Interviewer: Which surface does this minibinder cover on its target, a PadR family transcriptional regulator from Alphaproteobacteria?

The target, possibly one domain of the protein, reads: MKRPVRITHSLVSLLDALSGAPAQWWHGYDLSKETGLKAGTLYPLLSRLESMGLLEARWSAPQANGRPPRHLYRLTSDGRVFVRDLIATSGAVRAT

The starting binder reads: DEEEEEKEIASIIDIVEEIAREIASLTGSREEAYELFYKNFDKILKEFKKRYKAKNGKSADEKIVEKYLDDGFDFDLEYYLPEDNQ

This is the structural model for those sequences.
Amino acid sequence: MKRPVRITHSLVSLLDALSGAPAQWWHGYDLSKETGLKAGTLYPLLSRLESMGLLEARWSAPQANGRPPRHLYRLTSDGRVFVRDLIATSGAVRAT
Amino acid sequence: DEEEEEKEIASIIDIVEEIAREIASLTGSREEAYELFYKNFDKILKEFKKRYKAKNGKSADEKIVEKYLDDGFDFDLEYYLPEDNQ
């Protein structure tokens, strides 16, 4: 079966941000600031990557000041490989 | 269907932003906004579902709502009520 994900500029921008700090757990707002993507574009892309097994989500630890936990996002091992291969493919097309 | 779910997520995020903007306007502080949202969560969820159905003609998937409602609200409070007004 063909892959369901279409490679868009928004998706590339998101993957670039995530792969630049692959050990980091990102809150969605931090990803929005880094990529310039609005929440309405960002969250569907995060869901798509998660459904493909390329992204994992975790709740943050409960905060002492009574603030609720936050969803944090990070590339999986498969996600890191996917981004590496995507970049290599884009670099391989550089002659064009 | 993956594309239908993504459209649903986008609509959830948009409606949550409407509600978050209203709550931010009413409270003026992030602490009060979180308190209002979570202490009144059942009422807010009911209002969300009403708006979602009005805009989309069908009910939202409850599992998707559970996953994105809180994240959307938290995102919007960072935008509308930033803490670092130092």

Designer: It covers a helical patch around target Y29, A39, Y43 and P44, extending to H71 on a strand and the loop bearing R67, P68 and R70. All structures and binding effects here are computed, not measured. Each design is compared with the baseline, the best one so far, and edits are always in the binder.

Interviewer: Take F75->D + Y79->E, in helix 3. F75 lies against target G28, Y29, S32, A39 and Y43, while Y79 grazes Y29.

Designer: The pair is predicted to destabilize the complex greatly, and no reliable binding arrangement emerges. Replacing a well-enclosed ring with a small charged group is probably costly.

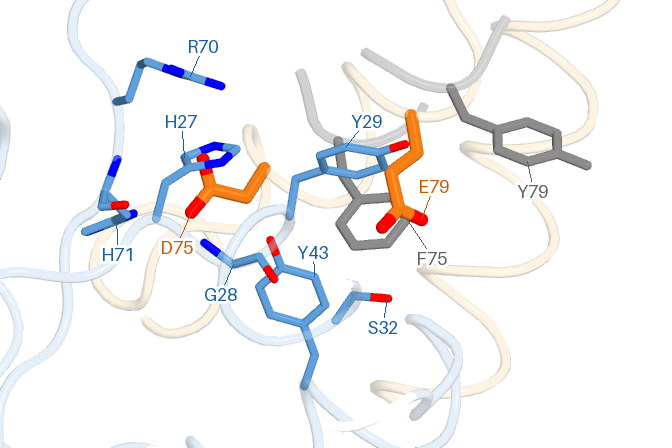
F75->D + Y79->E overlaid on the baseline pose near target Y29, S32 and Y43, with old side chains gray, new ones orange and target residues blue. Here and below, any dashes link polar atoms that lie close in one sampled model; the text goes by what most predictions agree on, which may be fewer bonds.

Interviewer: What about D74->Y + F75->W? D74 hydrogen-bonds to target H27 and forms a salt bridge with R70, next to F75's pocket.

Designer: That is expected to hurt badly, leaving the binder's placement uncertain. Tyrosine gives up the charge pairing and tryptophan may crowd the pocket; either could be responsible.

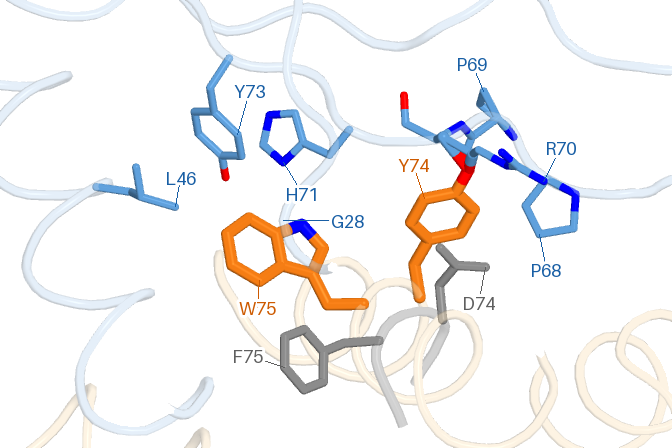
D74->Y + F75->W near target G28, R70 and H71.

Interviewer: And E31->K + F75->D + E83->G? Besides F75's contacts, E31 brushes target N65 and R67, and E83 pairs with R67.

Designer: Strong destabilization is predicted, with no dependable pose. Aspartate again replaces the ring at 75, though the loss of E83's salt bridge may contribute.

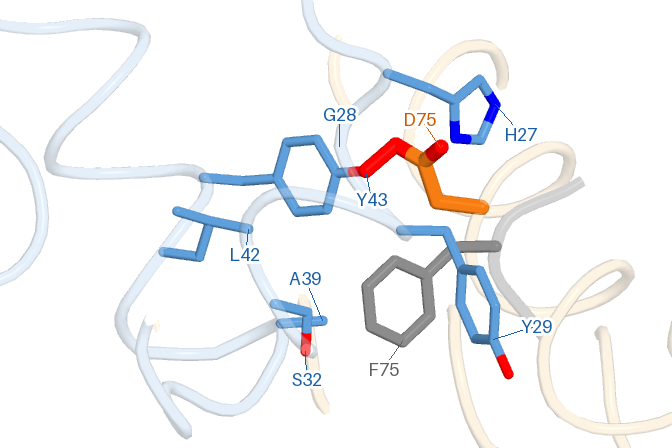
F75->D among target Y29, A39 and Y43.

Interviewer: How does E31->K + D71->I + E78->Q fare? E31 skims the target loop, D71 touches target Y43 and hydrogen-bonds to H71, and E78 meets Y29 and pairs with R70.

Designer: This is predicted to stabilize the complex and becomes the baseline. I71 nestles against target Y43, W59 and H71, where a nonpolar side chain plausibly suits the rings. Q78 stays on Y29 and hydrogen-bonds to H27 and R70. K31 makes no lasting contact, and binder Y68 loses a hydrogen bond to target S47. The three edits share the credit.

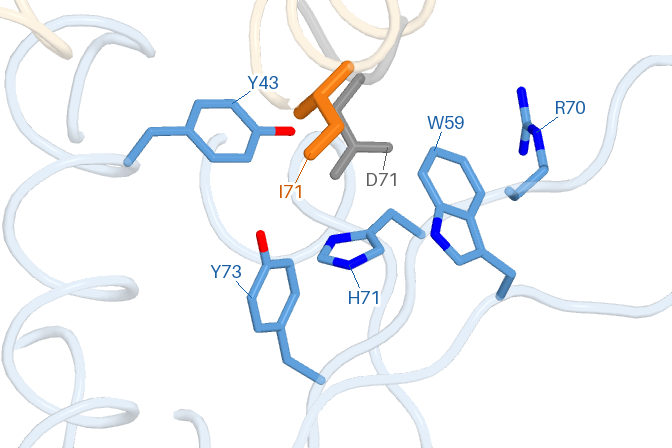
D71->I beside target Y43, W59 and H71.

Interviewer: Consider I13->L + Q78->W. I13, in helix 1, rests on target A39, G40 and Y43, and Q78 holds those two hydrogen bonds.

Designer: Together they are expected to hurt considerably. L13 loses G40, while W78 lies along target Y29, R67 and R70 without either hydrogen bond. Added bulk apparently cannot make up for those losses.

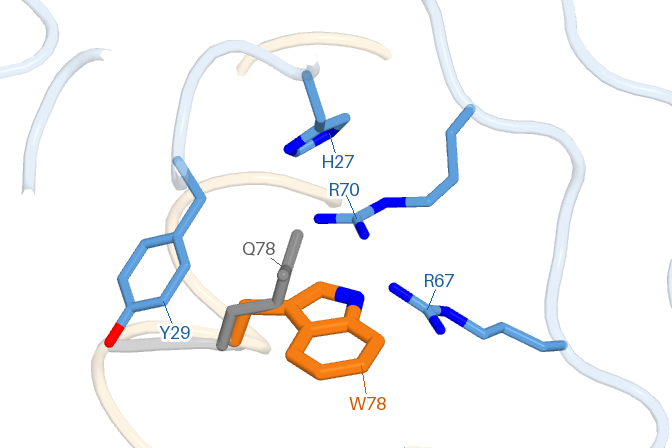
Q78->W near target H27, Y29, R67 and R70.

Interviewer: What of Y68->A + Q78->E + Y79->M? Y68 leans on target Y43, both other residues touch Y29, and Q78 bonds to H27 and R70.

Designer: The prediction is severe destabilization, without a trustworthy pose. The starting binder accommodates E78, so I suspect the loss of one or both tyrosine rings.

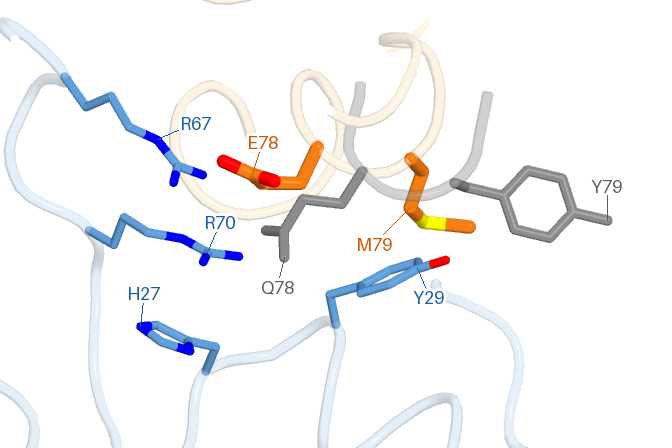
Q78->E + Y79->M near target H27, Y29 and R70.

Interviewer: Then I9->V + D84->N? I9 covers target Y43 and P44, and D84 has no steady partner.

Designer: These are expected to hurt. V9 keeps both partners, N84 finds none, and binder E3 gains a salt bridge to target R3. The contacts don't explain the decline, though valine may fill the space less well.

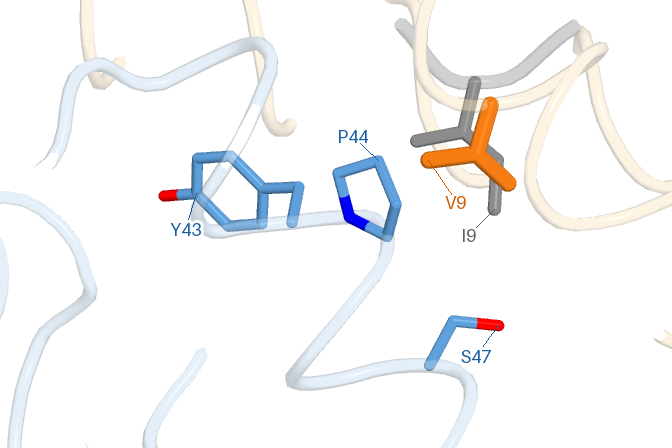
I9->V beside target Y43, P44 and S47.

Interviewer: What happens with E2->D + E6->Q? E2 pairs with target R3 and hydrogen-bonds to S51; E6 touches P44 and forms a salt bridge with R48.

Designer: They are predicted to destabilize the complex. Q6 still touches P44 and R48 but lacks the charge. D2 pairs with R48 instead of its old partners, which seems an inadequate exchange.

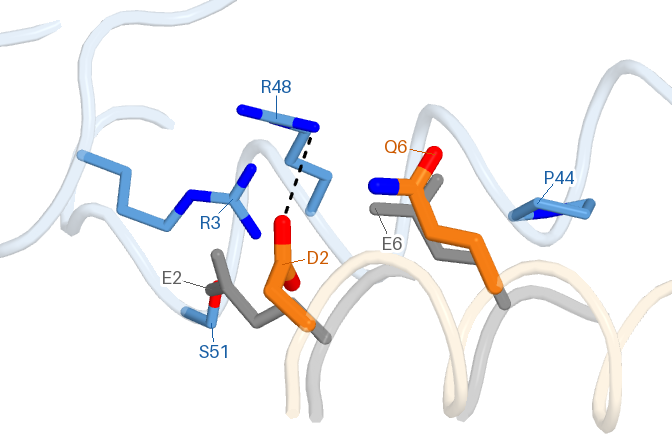
E2->D + E6->Q near target R3, P44, R48 and S51.

Interviewer: And E5->L + Y79->E? E5 just reaches target S47, and Y79 rests on Y29.

Designer: This pair is expected to help, and both edits enter the baseline. E79 keeps touching Y29, hydrogen-bonds to it and forms a salt bridge with target K33. L5 still only grazes S47, so the new polar contacts are the likelier explanation. It also points to F75->D as the trouble in the first design.

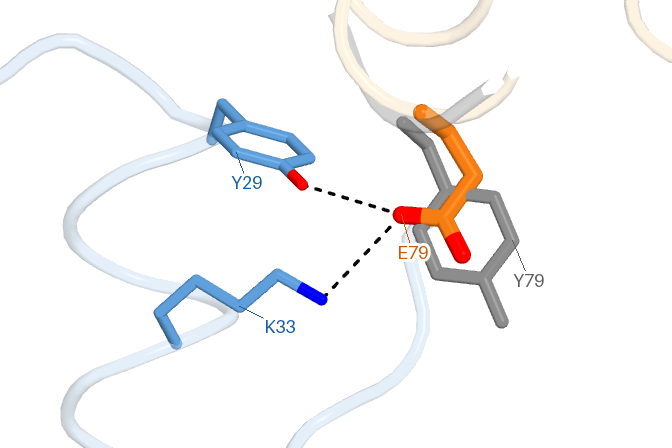
Y79->E with target Y29 and K33.

Interviewer: How about E2->Y + K67->D? In this baseline E2 only brushes target R48, and K67 pairs with target E50.

Designer: A large destabilization is predicted. Y2 settles against target S51, but D67 has no lasting contact. Putting a negative charge near E50 may add repulsion to the loss of the salt bridge.

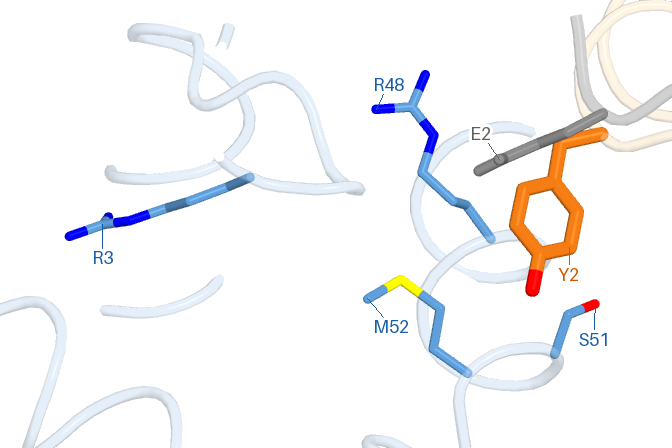
E2->Y near target R48, S51 and M52.

Interviewer: What do Y34->F + Y68->F do? Y34, in helix 2, touches target P68, and Y68 touches Y43.

Designer: They are expected to hurt greatly, and the pose becomes unreliable. Only two hydroxyls are removed, and neither has a hydrogen bond to the target in this baseline, so the contacts offer no explanation.

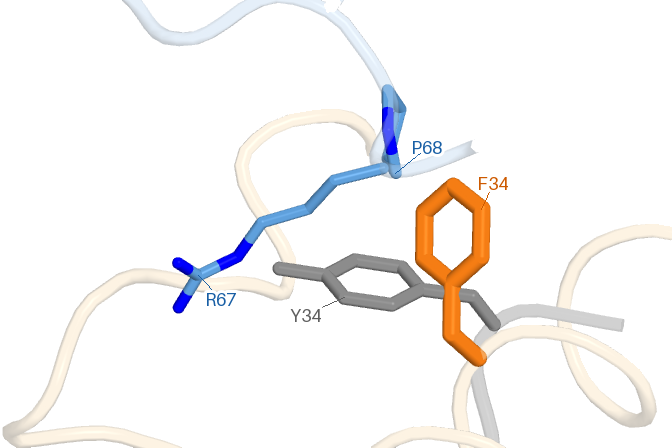
Y34->F overlaid on the baseline pose by target R67 and P68.

Interviewer: Take L5->Y + I13->K + E79->L. L5 grazes target S47, I13 covers A39, G40 and Y43, and E79 bonds to Y29 and K33.

Designer: The complex is predicted to be heavily destabilized, with no clear placement for the binder. Lysine would bring charge onto a nonpolar patch, while leucine cannot make E79's polar bonds.

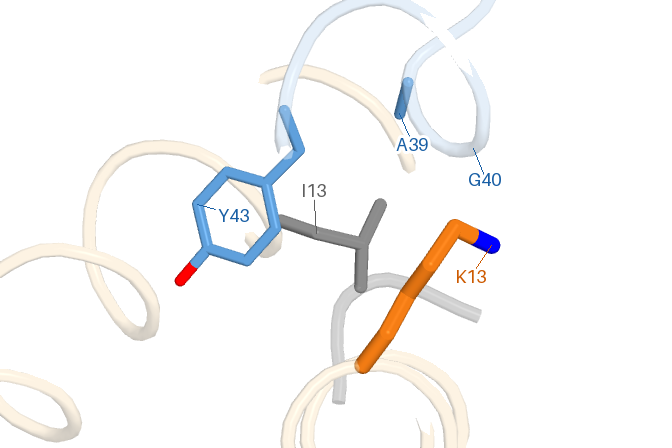
I13->K near target A39, G40 and Y43.

Interviewer: And D70->F + F75->Y + E79->N? Binder D70 skims target W59, F75 fills its pocket, and E79 engages Y29 and K33.

Designer: Predicted stability is about unchanged, so the baseline stays. Y75 keeps the pocket contacts and adds a hydrogen bond to target S32. N79 touches Y29 without its predecessor's polar bonds, and F70 hardly reaches W59. Gains and losses may cancel, but the pocket appears to accept tyrosine.

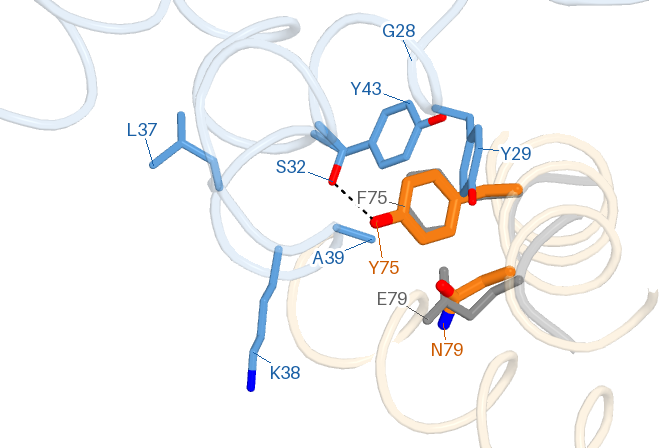
F75->Y + E79->N near target Y29, S32, A39 and Y43.

Interviewer: What about E6->L + I13->K + E79->Q? E6 pairs with target R48, I13 sits over A39, G40 and Y43, and E79 pairs with K33.

Designer: Expect this to hurt severely; no convincing pose is found. Lysine at 13 is again suspect, but two salt bridges are also removed, so the blame cannot be assigned.

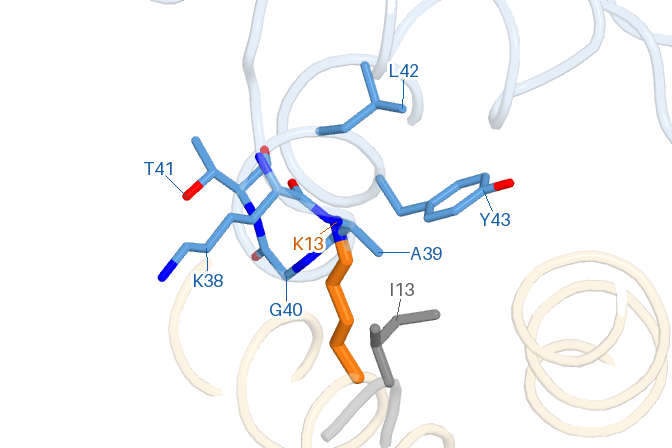
I13->K overlaid on the baseline pose by target A39, G40 and Y43.

Interviewer: Consider E6->Q + I9->L. Both old residues touch target P44, with E6 also pairing with R48 and I9 meeting Y43.

Designer: The predicted destabilization is large, and the binder's position is unresolved. Glutamine gives up the salt bridge, and leucine's different branching may fit this spot poorly.

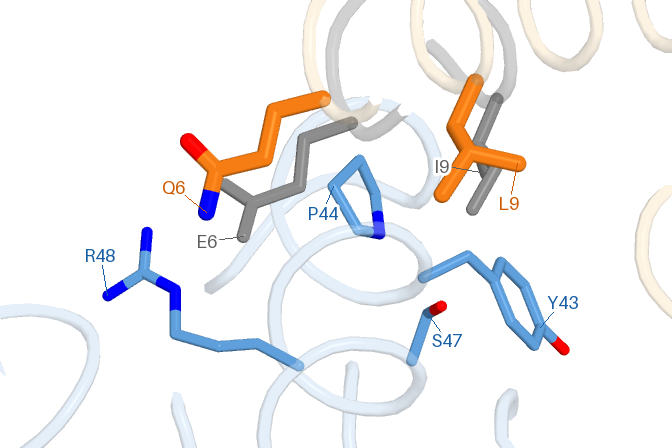
E6->Q + I9->L overlaid on the baseline pose near target Y43, P44 and R48.

Interviewer: Then F75->D + Q78->P? F75 occupies the pocket between target Y29 and Y43, and Q78 hydrogen-bonds to H27 and R70.

Designer: This is expected to hurt a great deal, and like the other designs with D75 it lacks a credible pose. Proline also removes Q78's hydrogen bonds and may distort helix 3.

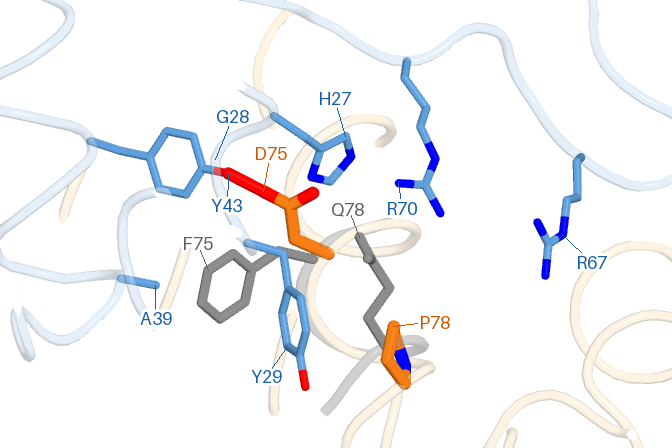
F75->D + Q78->P near target H27, Y29, Y43 and R70.

Interviewer: How does E2->Q + N85->Y come out? E2 brushes target R48, and N85, in the binder's tail, has no steady contact.

Designer: The edits are predicted to stabilize the complex, making this the baseline. Q2 hydrogen-bonds to target S47, and Y85 lies against G66 and R67. Added contacts at both ends of the binder seem to outweigh the loss of binder K67's salt bridge to target E50.

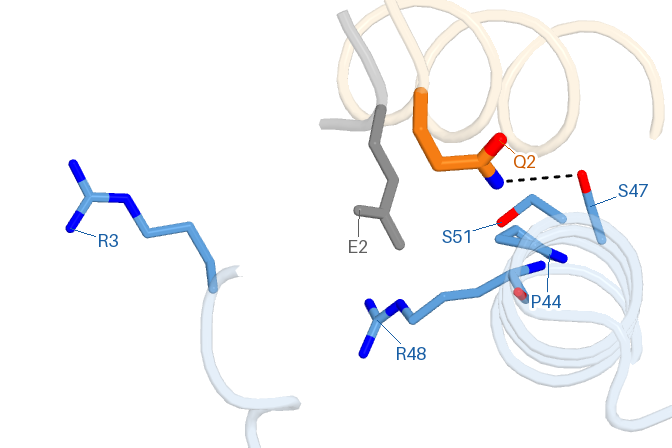
E2->Q near target S47, R48 and S51.

Interviewer: And Q2->Y + I13->L? Q2 has that bond to target S47, and I13 rests on A39, G40 and Y43.

Designer: That is expected to hurt, so the baseline holds. Y2 merely grazes R48 and L13 keeps only Y43, although binder K67 regains target E50. Both leucine designs lose G40, suggesting isoleucine's shape fits better.

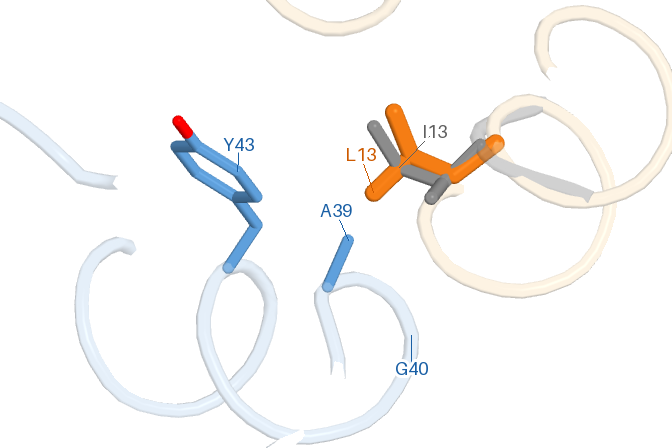
I13->L beside target A39, G40 and Y43.

Interviewer: Which design is best overall?

Designer: The one carrying E2->Q + E5->L + E31->K + D71->I + E78->Q + Y79->E + N85->Y. It is predicted to form a far more stable complex than the start, with a confidently modelled interface.

Its sequence is: DQEELEKEIASIIDIVEEIAREIASLTGSRKEAYELFYKNFDKILKEFKKRYKAKNGKSADEKIVEKYLDIGFDFDLQEYLPEDYQ

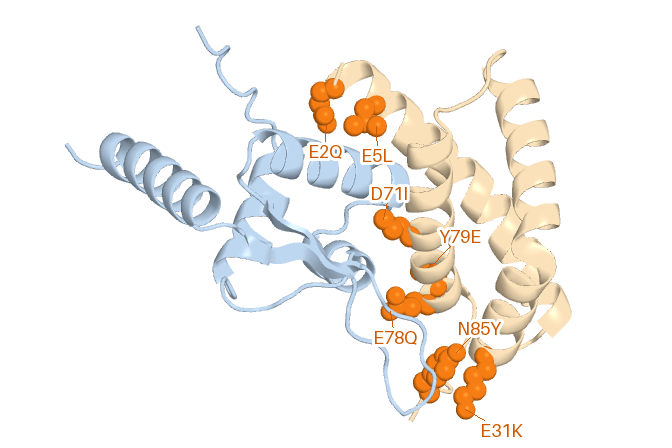
The final complex, with the target pale blue, the binder pale orange and side chains that differ from the start as orange spheres.

Interviewer: What does this target want from a binder?

Designer: Since the edits come in groups, preferences at single positions are inferences. The predictions favor a nonpolar core around target Y43: isoleucines at binder 9, 13 and 71, tyrosine at 68, and phenylalanine, or perhaps tyrosine, at 75. Binder Y34 and Y38 cover target P68, and Y85 extends the contact along that loop.

Around this core they favor polar partners. Acidic E6, D74 and E83 meet target R48, R70 and R67 respectively. Q2 bonds to target S47, Q78 to H27 and R70, and E79 to Y29, though its salt bridge to K33 is absent from the final model.

They disfavor designs with charge at 13 or 75, a neutral residue at 6, or tryptophan or proline at 78. Even conservative swaps deserve caution: designs that replace I9 or I13 with similar side chains, or strip the hydroxyls from Y34 and Y68, are all predicted to bind less well.